# Side-chain changes in a nanobody against 6-carboxy-5,6,7,8-tetrahydropterin synthase

The target was 6-carboxy-5,6,7,8-tetrahydropterin synthase from Coriobacteriales, or possibly one domain of it. Its site combined acidic and hydrophobic helical surfaces with a loop and an exposed strand.

Target sequence: MYGLQAEAHFDSAHFLTNYHGKCENLHGHRWRIVATITTENLADGLADNGTSRDMVLDFGAFKRLVAEIADELDHTFLVEEGSLAPSTIAALEAEGFSLTILPFRTTAENLARWIFERLVERSLPVSQVEVDETPNNRAFYSRSPEVAS

Starting nanobody (VHH): QVQLVESGGGLVQAGGSLRLSCAASGRTLIIKRMGWFRQAPGKEREFVAAIFIASGTTYYADSVKGRFTISRDNAKNTVYLQMNSLKPEDTAVYYCAAAKSSNNDFGEPESYDYWGQGTQVTVSS

Predicted structure:
């Protein structure tokens, strides 16, 4: 197995509904994404005149896609859909703040799965996404490769 | 990164109705606001309507209030402009626009990062 990893960071605020602790309050993190892709073989380049030889895929393109996802979240307020009153959301927008509305509680686990699915949509052979809300609070989502059905 | 495709333009008689659509594709999560602008020959691009994606809050130019309605289908990343009681003065190329920022400059073309190609609306008397 060969693998590539790409890392990116984003600064976002959030809160956890019904947490019953400090994380129920609006707070922020410097979040870290680590995406891992894996393949069994490198390309030999025979079909494309050597362009792909000894590559899993274009590492620059992979890094760019991970950075793009981080950029989409960066400097936004991550909000679970339905967790704030509509008037509160409108007031935040009226002040010029950008919100990212997500259909799940904004845990590191859910963000890891969501980012994983975003990379799958880009046809990347992702095997794991790790999301760290702090250096000591890290979560991941991984999925076994699906056999063609 | 973001592609905007307008549809629904055409020729319509005064007093008639027309519905414009704008489908967004690509990196649509970065879109925080969408709007419609129009440009008649020899005039500057004019604000028509805007919608904020998170809240659904809408704003309209005074010239179209009560006649035009902007709405959004969240499931399809599509914004609509329902145009009723059309007047010859509404004749223009209509542009869909999208912004990465929620700032209150929604009436300024410069605050939008992505633009469609435009669709012609012609209102005959």
């Amino acid at each position: 197995m060969y693998g590539l990893q790409a890392e990116a960071h984003f600064d976002s605020a959030h809160f956890l509904t019904n947490y019953h602790g400090k994380c129920e309050n609006l707070h922020g993190h410097r979040w870290r994404i680590v995406a891992t892709i894996t393949t069994e073989n490198l390309a030999d380049g025979l079909a494309d005149n050597g362009t792909s030889r000894d590559m899993v895929l274009d590492f620059g393109a992979f890094k760019r896609l991970v950075a793009e996802i981080a950029d989409e979240l960066d400097h936004t307020f991550l909000v679970e859909e339905g967790s704030l009153a509509p008037s509160t959301i409108a007031a935040l927008e009226a002040e010029g703040f950008s919100l990212t509305i997500l259909p799940f509680r904004t845990t590191a686990e859910n963000l890891a799965r969501w980012i994983f699915e975003r990379l799958v949509e880009r046809s990347l052979p992702v095997s794991q996404v790790e999301v760290d809300e702090t250096p000591n609070n890290r979560a991941f989502y991984s999925r076994s490769p699906e056999v063609a059905s | 990164q973001v592609q905007l495709v307008e549809s629904g333009g055409g020729l319509v008689q005064a007093g008639g109705s027309l519905r414009l659509s704008c489908a967004a594709s690509g990196r649509t999560l970065i879109i925080k606001r969408m709007g419609w602008f129009r440009q008649a020959p020899g005039k500057e691009r004019e604000f028509v309507a805007a919608i904020f994606i998170a809240s659904g809050t809408t704003y309209y130019a005074d010239s179209v209030k009560g006649r035009f309605t902007i709405s959004r289908d969240n499931a399809k990343n599509t914004v609509y402009l329902q145009m009723n009681s059309l007047k010859p003065e509404d004749t223009a190329v209509y542009y869909c626009a999208a912004a990465k920022s929620s700032n209150n400059d929604f009436g300024e073309p410069e605050s939008y990062d992505y633009w469609g190609q435009g669709t012609q609306v012609t209102v005959s008397s």

All structures and outcomes here were computed, and none was measured in a lab. Numbering runs sequentially along each chain rather than following an antibody scheme.

At the start, the binder's CDR1 reached from target Glu68, Asp71 and Glu72 across to Trp114 and the strand spanning Ser98 to Ile101. CDR2 sat around target Glu93, and CDR3 met target Ala94 and Phe97. Each variant was built on, and compared with, the best design so far, called the baseline.

## A54Y + N103G

A54Y + N103G gave higher predicted affinity than the starting design. In CDR2, Ala54 had packed against target Ile101. The larger Tyr54 also covered target Leu99 and Thr100 and hydrogen-bonded to the Ile101 backbone, while keeping its own backbone bond to target Glu93.

In CDR3, Asn103 had only grazed target Gly96, whereas Gly103 made a backbone-to-backbone hydrogen bond with Glu93. Binder Ser102 also engaged Glu93, though binder Lys32 lost its bond to target Thr100. Broader strand coverage and a closer-fitting CDR3 could both have helped. The pair was carried forward.

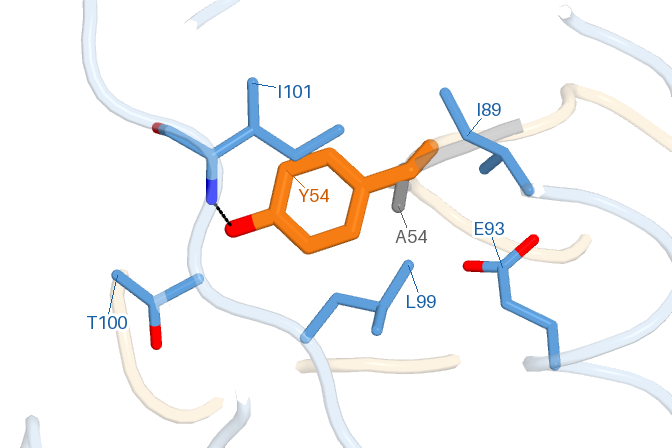
A54Y beside target Ile89, Glu93, Leu99, Thr100 and Ile101, with the old side chain gray, the new one orange and the target blue. Each close-up shows one of several predicted models, with close polar atoms joined by dashes; the description keeps to bonds found in a majority of the models.

## R27G + G103S

Predicted affinity was lower with R27G + G103S. Arg27 in CDR1 had formed salt bridges with target Asp71 and Glu72 and hydrogen-bonded to the Glu68 backbone, all of which glycine gave up. Binder Ser103 lost the backbone bond to target Glu93. New contacts, including a salt bridge from binder Lys100 to Asp71, apparently did not compensate. Either change could have been responsible, and neither was kept.

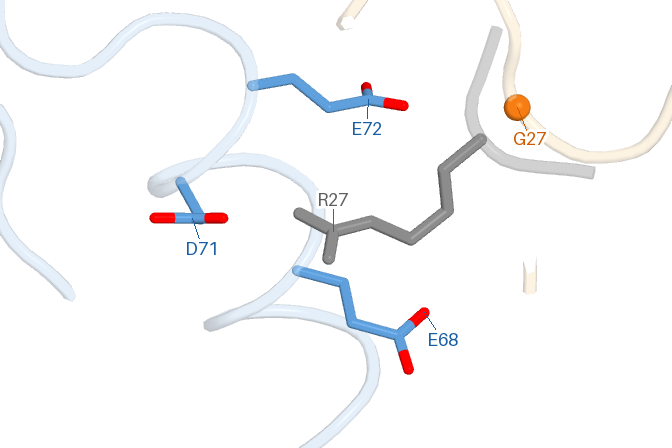
R27G with target Glu68, Asp71 and Glu72.

## I30L

I30L, in CDR1, raised predicted affinity. Both isomers packed against target Glu72, but with leucine in place, binder Arg27 packed there too. Moving the branch away from the backbone may have let the loop settle better against the helix, although the contact difference was small. Leu30 joined the baseline.

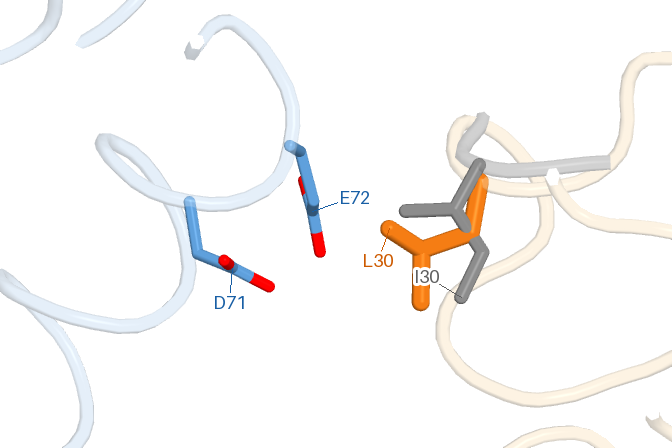
I30L with target Asp71 and Glu72.

## I53A + S102G

With I53A + S102G, predicted affinity fell. Binder position 53 in CDR2 only brushed target Glu93 with either side chain. Ser102 in CDR3, however, had packed on Glu93 and hydrogen-bonded to the backbones of target Glu93 and Phe97, and glycine kept only glancing contact. Those lost bonds were the likelier cause, though Ile53 may have supported its own loop. The baseline stayed.

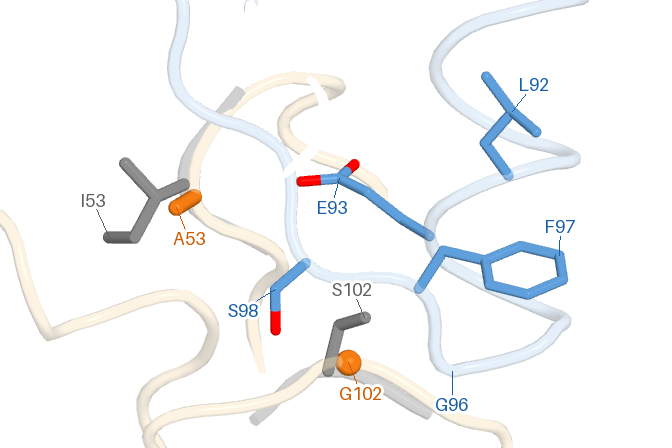
S102G and I53A with target Leu92, Glu93, Gly96, Phe97 and Ser98.

## N104V

N104V left predicted affinity about the same. Asn104 in CDR3 had hydrogen-bonded to the backbone of target Ala94, which valine scarcely reached. That bond seemed to be worth little, perhaps because water could satisfy the same groups. The change was not adopted.

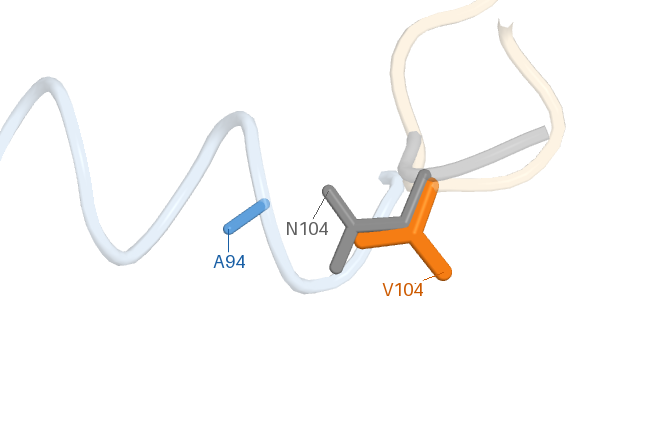
N104V with target Ala94.

## S101K + N104L

S101K + N104L came out higher in predicted affinity. In CDR3, Ser101 had hardly met target Ser98, while the longer Lys101 packed against target Gly96. Binder Leu104 replaced asparagine's hydrogen bond with packing on target Ala94. In CDR2, Phe52 also gained contact with Ala94, and Ile53 made a backbone bond to target Glu93.

Longer side chains plausibly suited these small target residues, which leave room for a partner to approach. The credit could not be divided, and both changes entered the baseline.

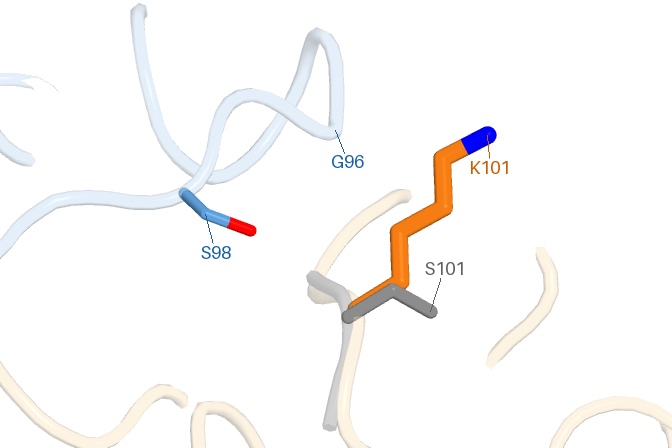
S101K with target Gly96 and Ser98.

## R27K

R27K lowered predicted affinity. Binder Lys27 still packed against target Glu68 and Glu72, but lost the salt bridges to Asp71 and Glu72 and the bond to the Glu68 backbone. Binder Leu29 also slipped off target Thr100. Since the charge was unchanged, arginine's advantage probably lay in its broad guanidinium group, which can bond to several acceptors at once. Arg27 stayed.

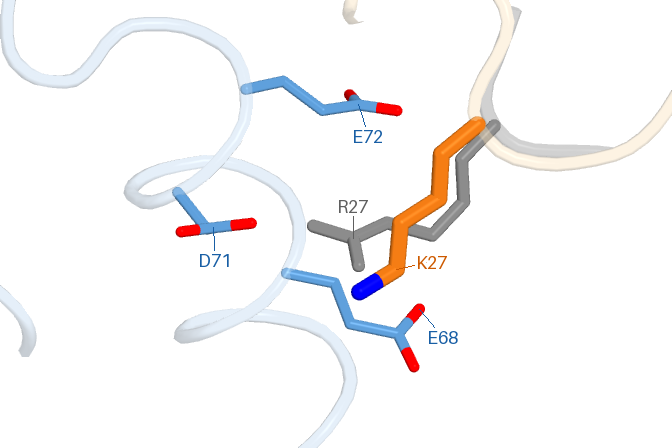
R27K with target Glu68, Asp71 and Glu72.

## F52Q + T57V

Predicted affinity was essentially unchanged by F52Q + T57V, both in CDR2. Gln52 kept phenylalanine's packing on target Glu93 but not on Ala94, and binder Ile53 lost its backbone bond to Glu93. Position 57 only skimmed target Ala90 either way. An aromatic ring at binder position 52 thus appeared dispensable, at least in this pairing. The baseline was retained.

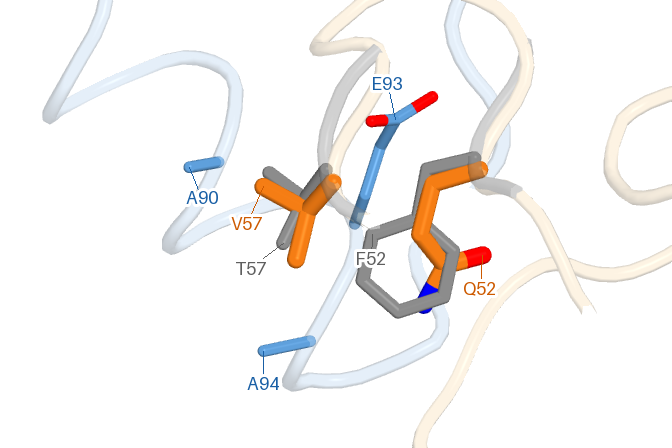
F52Q and T57V with target Ala90, Glu93 and Ala94.

## L29H

L29H made predicted affinity much lower. Leu29 in CDR1 had packed against target Glu72, Thr100 and Trp114, bridging helices and strand. Histidine kept only Glu72, and binder Arg27 and Lys32 lost packing on target Glu72 and Ser98, respectively. A flat, polar ring probably fitted this partly hydrophobic spot poorly and unsettled the loop. Leucine was kept.

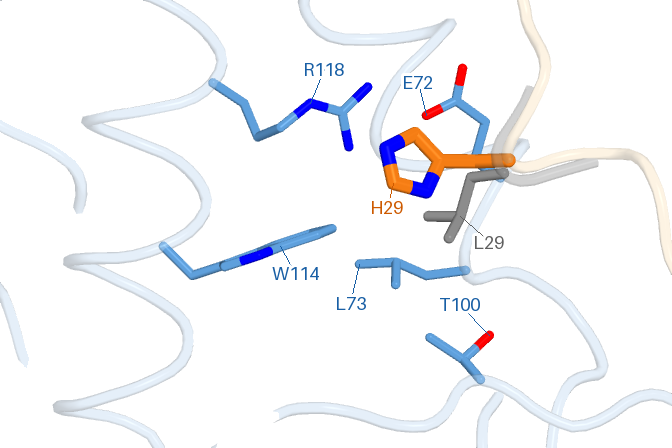
L29H with target Glu72, Leu73, Thr100, Trp114 and Arg118.

## Y54L + T57V

For Y54L + T57V, predicted affinity was lower. Binder Leu54 packed on target Glu93, Leu99 and Ile101 and kept the backbone bond to Glu93, but missed target Thr100, as did binder Leu29. Val57 remained marginal, as in the earlier neutral pair. That pointed to the loss of tyrosine's broad ring over the strand, without proving it. Neither change was carried forward.

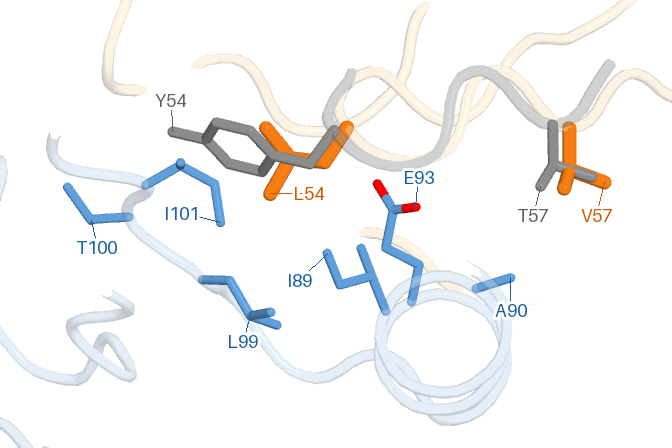
Y54L and T57V with target Ile89, Ala90, Glu93, Leu99, Thr100 and Ile101.

## L29G + S102N

L29G + S102N brought a large drop in predicted affinity. Binder Gly29 had no stable contact with the target, and binder Arg27, Lys32 and Phe52 each lost some packing. In CDR3, Asn102 packed on target Glu93 and Gly96 and kept the bond to the Phe97 backbone, but lost the one to Glu93. Given the histidine result, removing Leu29 probably explained much of the drop, though Asn102 may have added to it. The baseline stood.

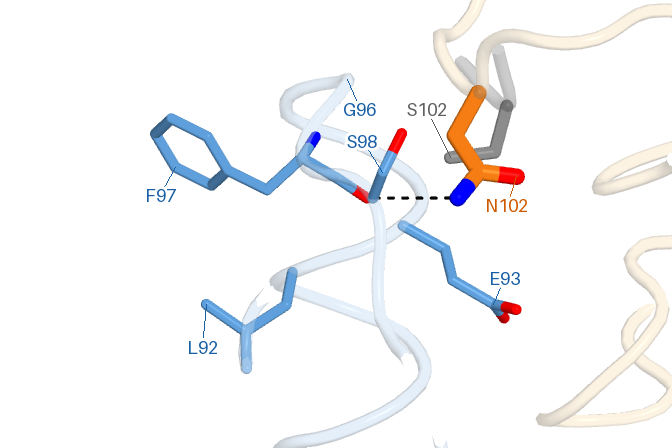
S102N with target Leu92, Glu93, Gly96, Phe97 and Ser98.

## S55N + G103S

Predicted affinity was far lower for S55N + G103S. No reliable bound arrangement emerged, so the new contacts could not be read. In the baseline, Ser55 in CDR2 packed on target Ile89 and Ala90 and bonded to Glu93 through both backbone and side chain, while binder Gly103 bonded to the Glu93 backbone. Larger residues may have crowded these close approaches, but neither change was isolated. Both were discarded.

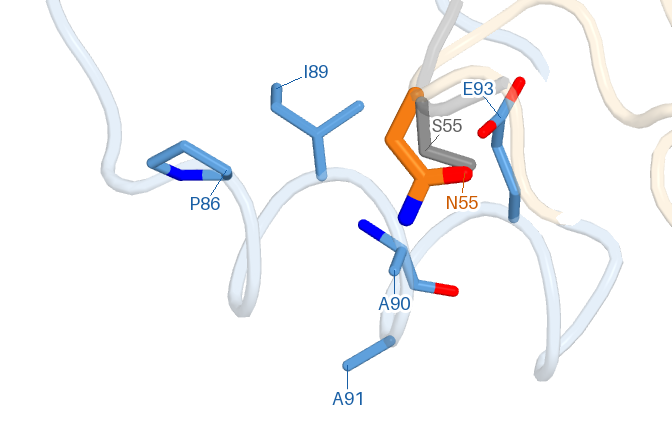
S55N, laid onto the baseline's pose, with target Pro86, Ile89, Ala90, Ala91 and Glu93.

## R27N + F52R

R27N + F52R also gave much lower predicted affinity, and the model could not place the binder with confidence. Asparagine at binder position 27 lacked the charge and reach that arginine had used at target Asp71 and Glu72. Binder Arg52 put a long, charged group where phenylalanine had packed on target Glu93 and Ala94. These were only possible reasons, with no contacts to check them against. The baseline was unchanged.

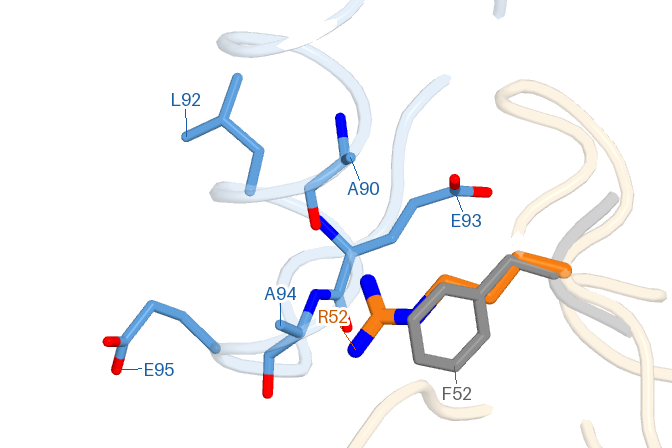
F52R, laid onto the baseline's pose, with target Ala90, Leu92, Glu93, Ala94 and Glu95.

## L29V

L29V reduced predicted affinity. Binder Val29 kept contact with target Glu72 but reached neither Thr100 nor Trp114. Hydrophobic character alone was apparently insufficient, and leucine's length and shape seemed to matter as well. Leu29 remained.

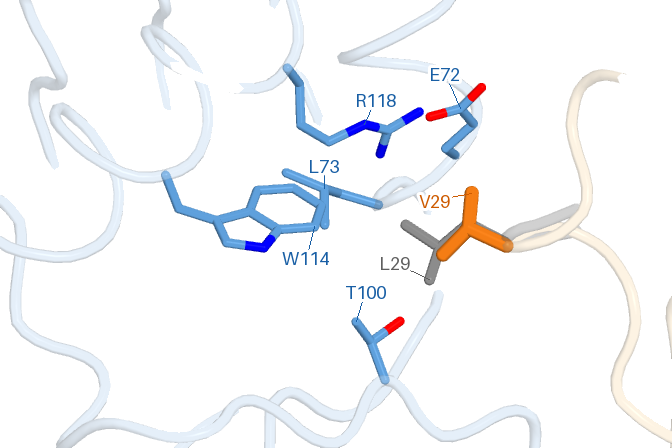
L29V with target Glu72, Leu73, Thr100, Trp114 and Arg118.

## F52N + Y54P

With F52N + Y54P, predicted affinity was much lower. Binder Asn52 gained a hydrogen bond to target Glu93 but left Ala94. Binder Pro54 lost packing on target Leu99 and Thr100, along with the backbone bond to Glu93, which proline has no amide hydrogen to donate. Binder Ile53 lost its bond to Glu93 too, and Ser55 came away from target Ile89 and Ala90. Proline distorting CDR2 was a plausible cause, though Asn52 was not tested alone. The pair was dropped.

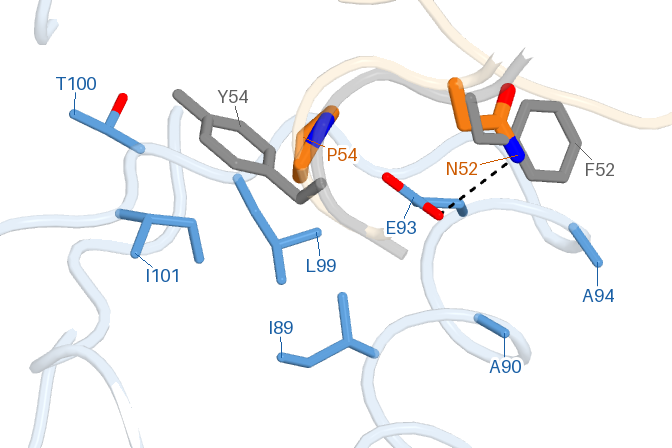
Y54P and F52N with target Ile89, Ala90, Glu93, Ala94, Leu99, Thr100 and Ile101.

## The resulting design

The best design carried I30L + A54Y + S101K + N103G + N104L. Its predicted affinity was much higher than that of the start, and its interface was modelled with confidence.

Final sequence: QVQLVESGGGLVQAGGSLRLSCAASGRTLLIKRMGWFRQAPGKEREFVAAIFIYSGTTYYADSVKGRFTISRDNAKNTVYLQMNSLKPEDTAVYYCAAAKKSGLDFGEPESYDYWGQGTQVTVSS

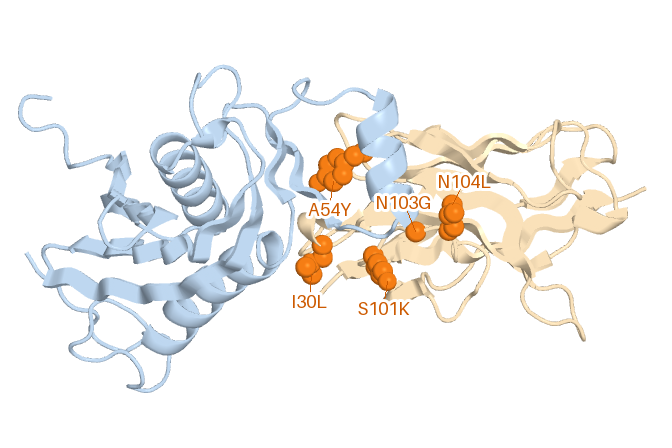
The whole final complex, with the target pale blue, the binder pale orange and side chains that differ from the start as orange spheres.

## What this target wants from a binder

In CDR1, the predictions favored arginine at position 27 against target Asp71 and Glu72, leucine at 29 reaching target Thr100 and Trp114, and leucine at 30 against Glu72. Single changes supported all three choices.

The evidence elsewhere came mostly from paired changes. Target Glu93 was the hub for hydrogen bonds from CDR2 and CDR3, and the favored designs surrounded it with small residues: binder Ser55, Ser102 and Gly103. They also laid binder Tyr54 across the target strand, with Lys101 and Leu104 packing on target Gly96 and Ala94. Binder positions 52 and 57 tolerated glutamine and valine together, without gain.

The predictions argued against replacing binder Arg27, even with lysine, and against a shorter or polar residue at 29. Less directly, they disfavored leucine or proline at 54, larger residues at 55 and 103, and glycine or asparagine at 102.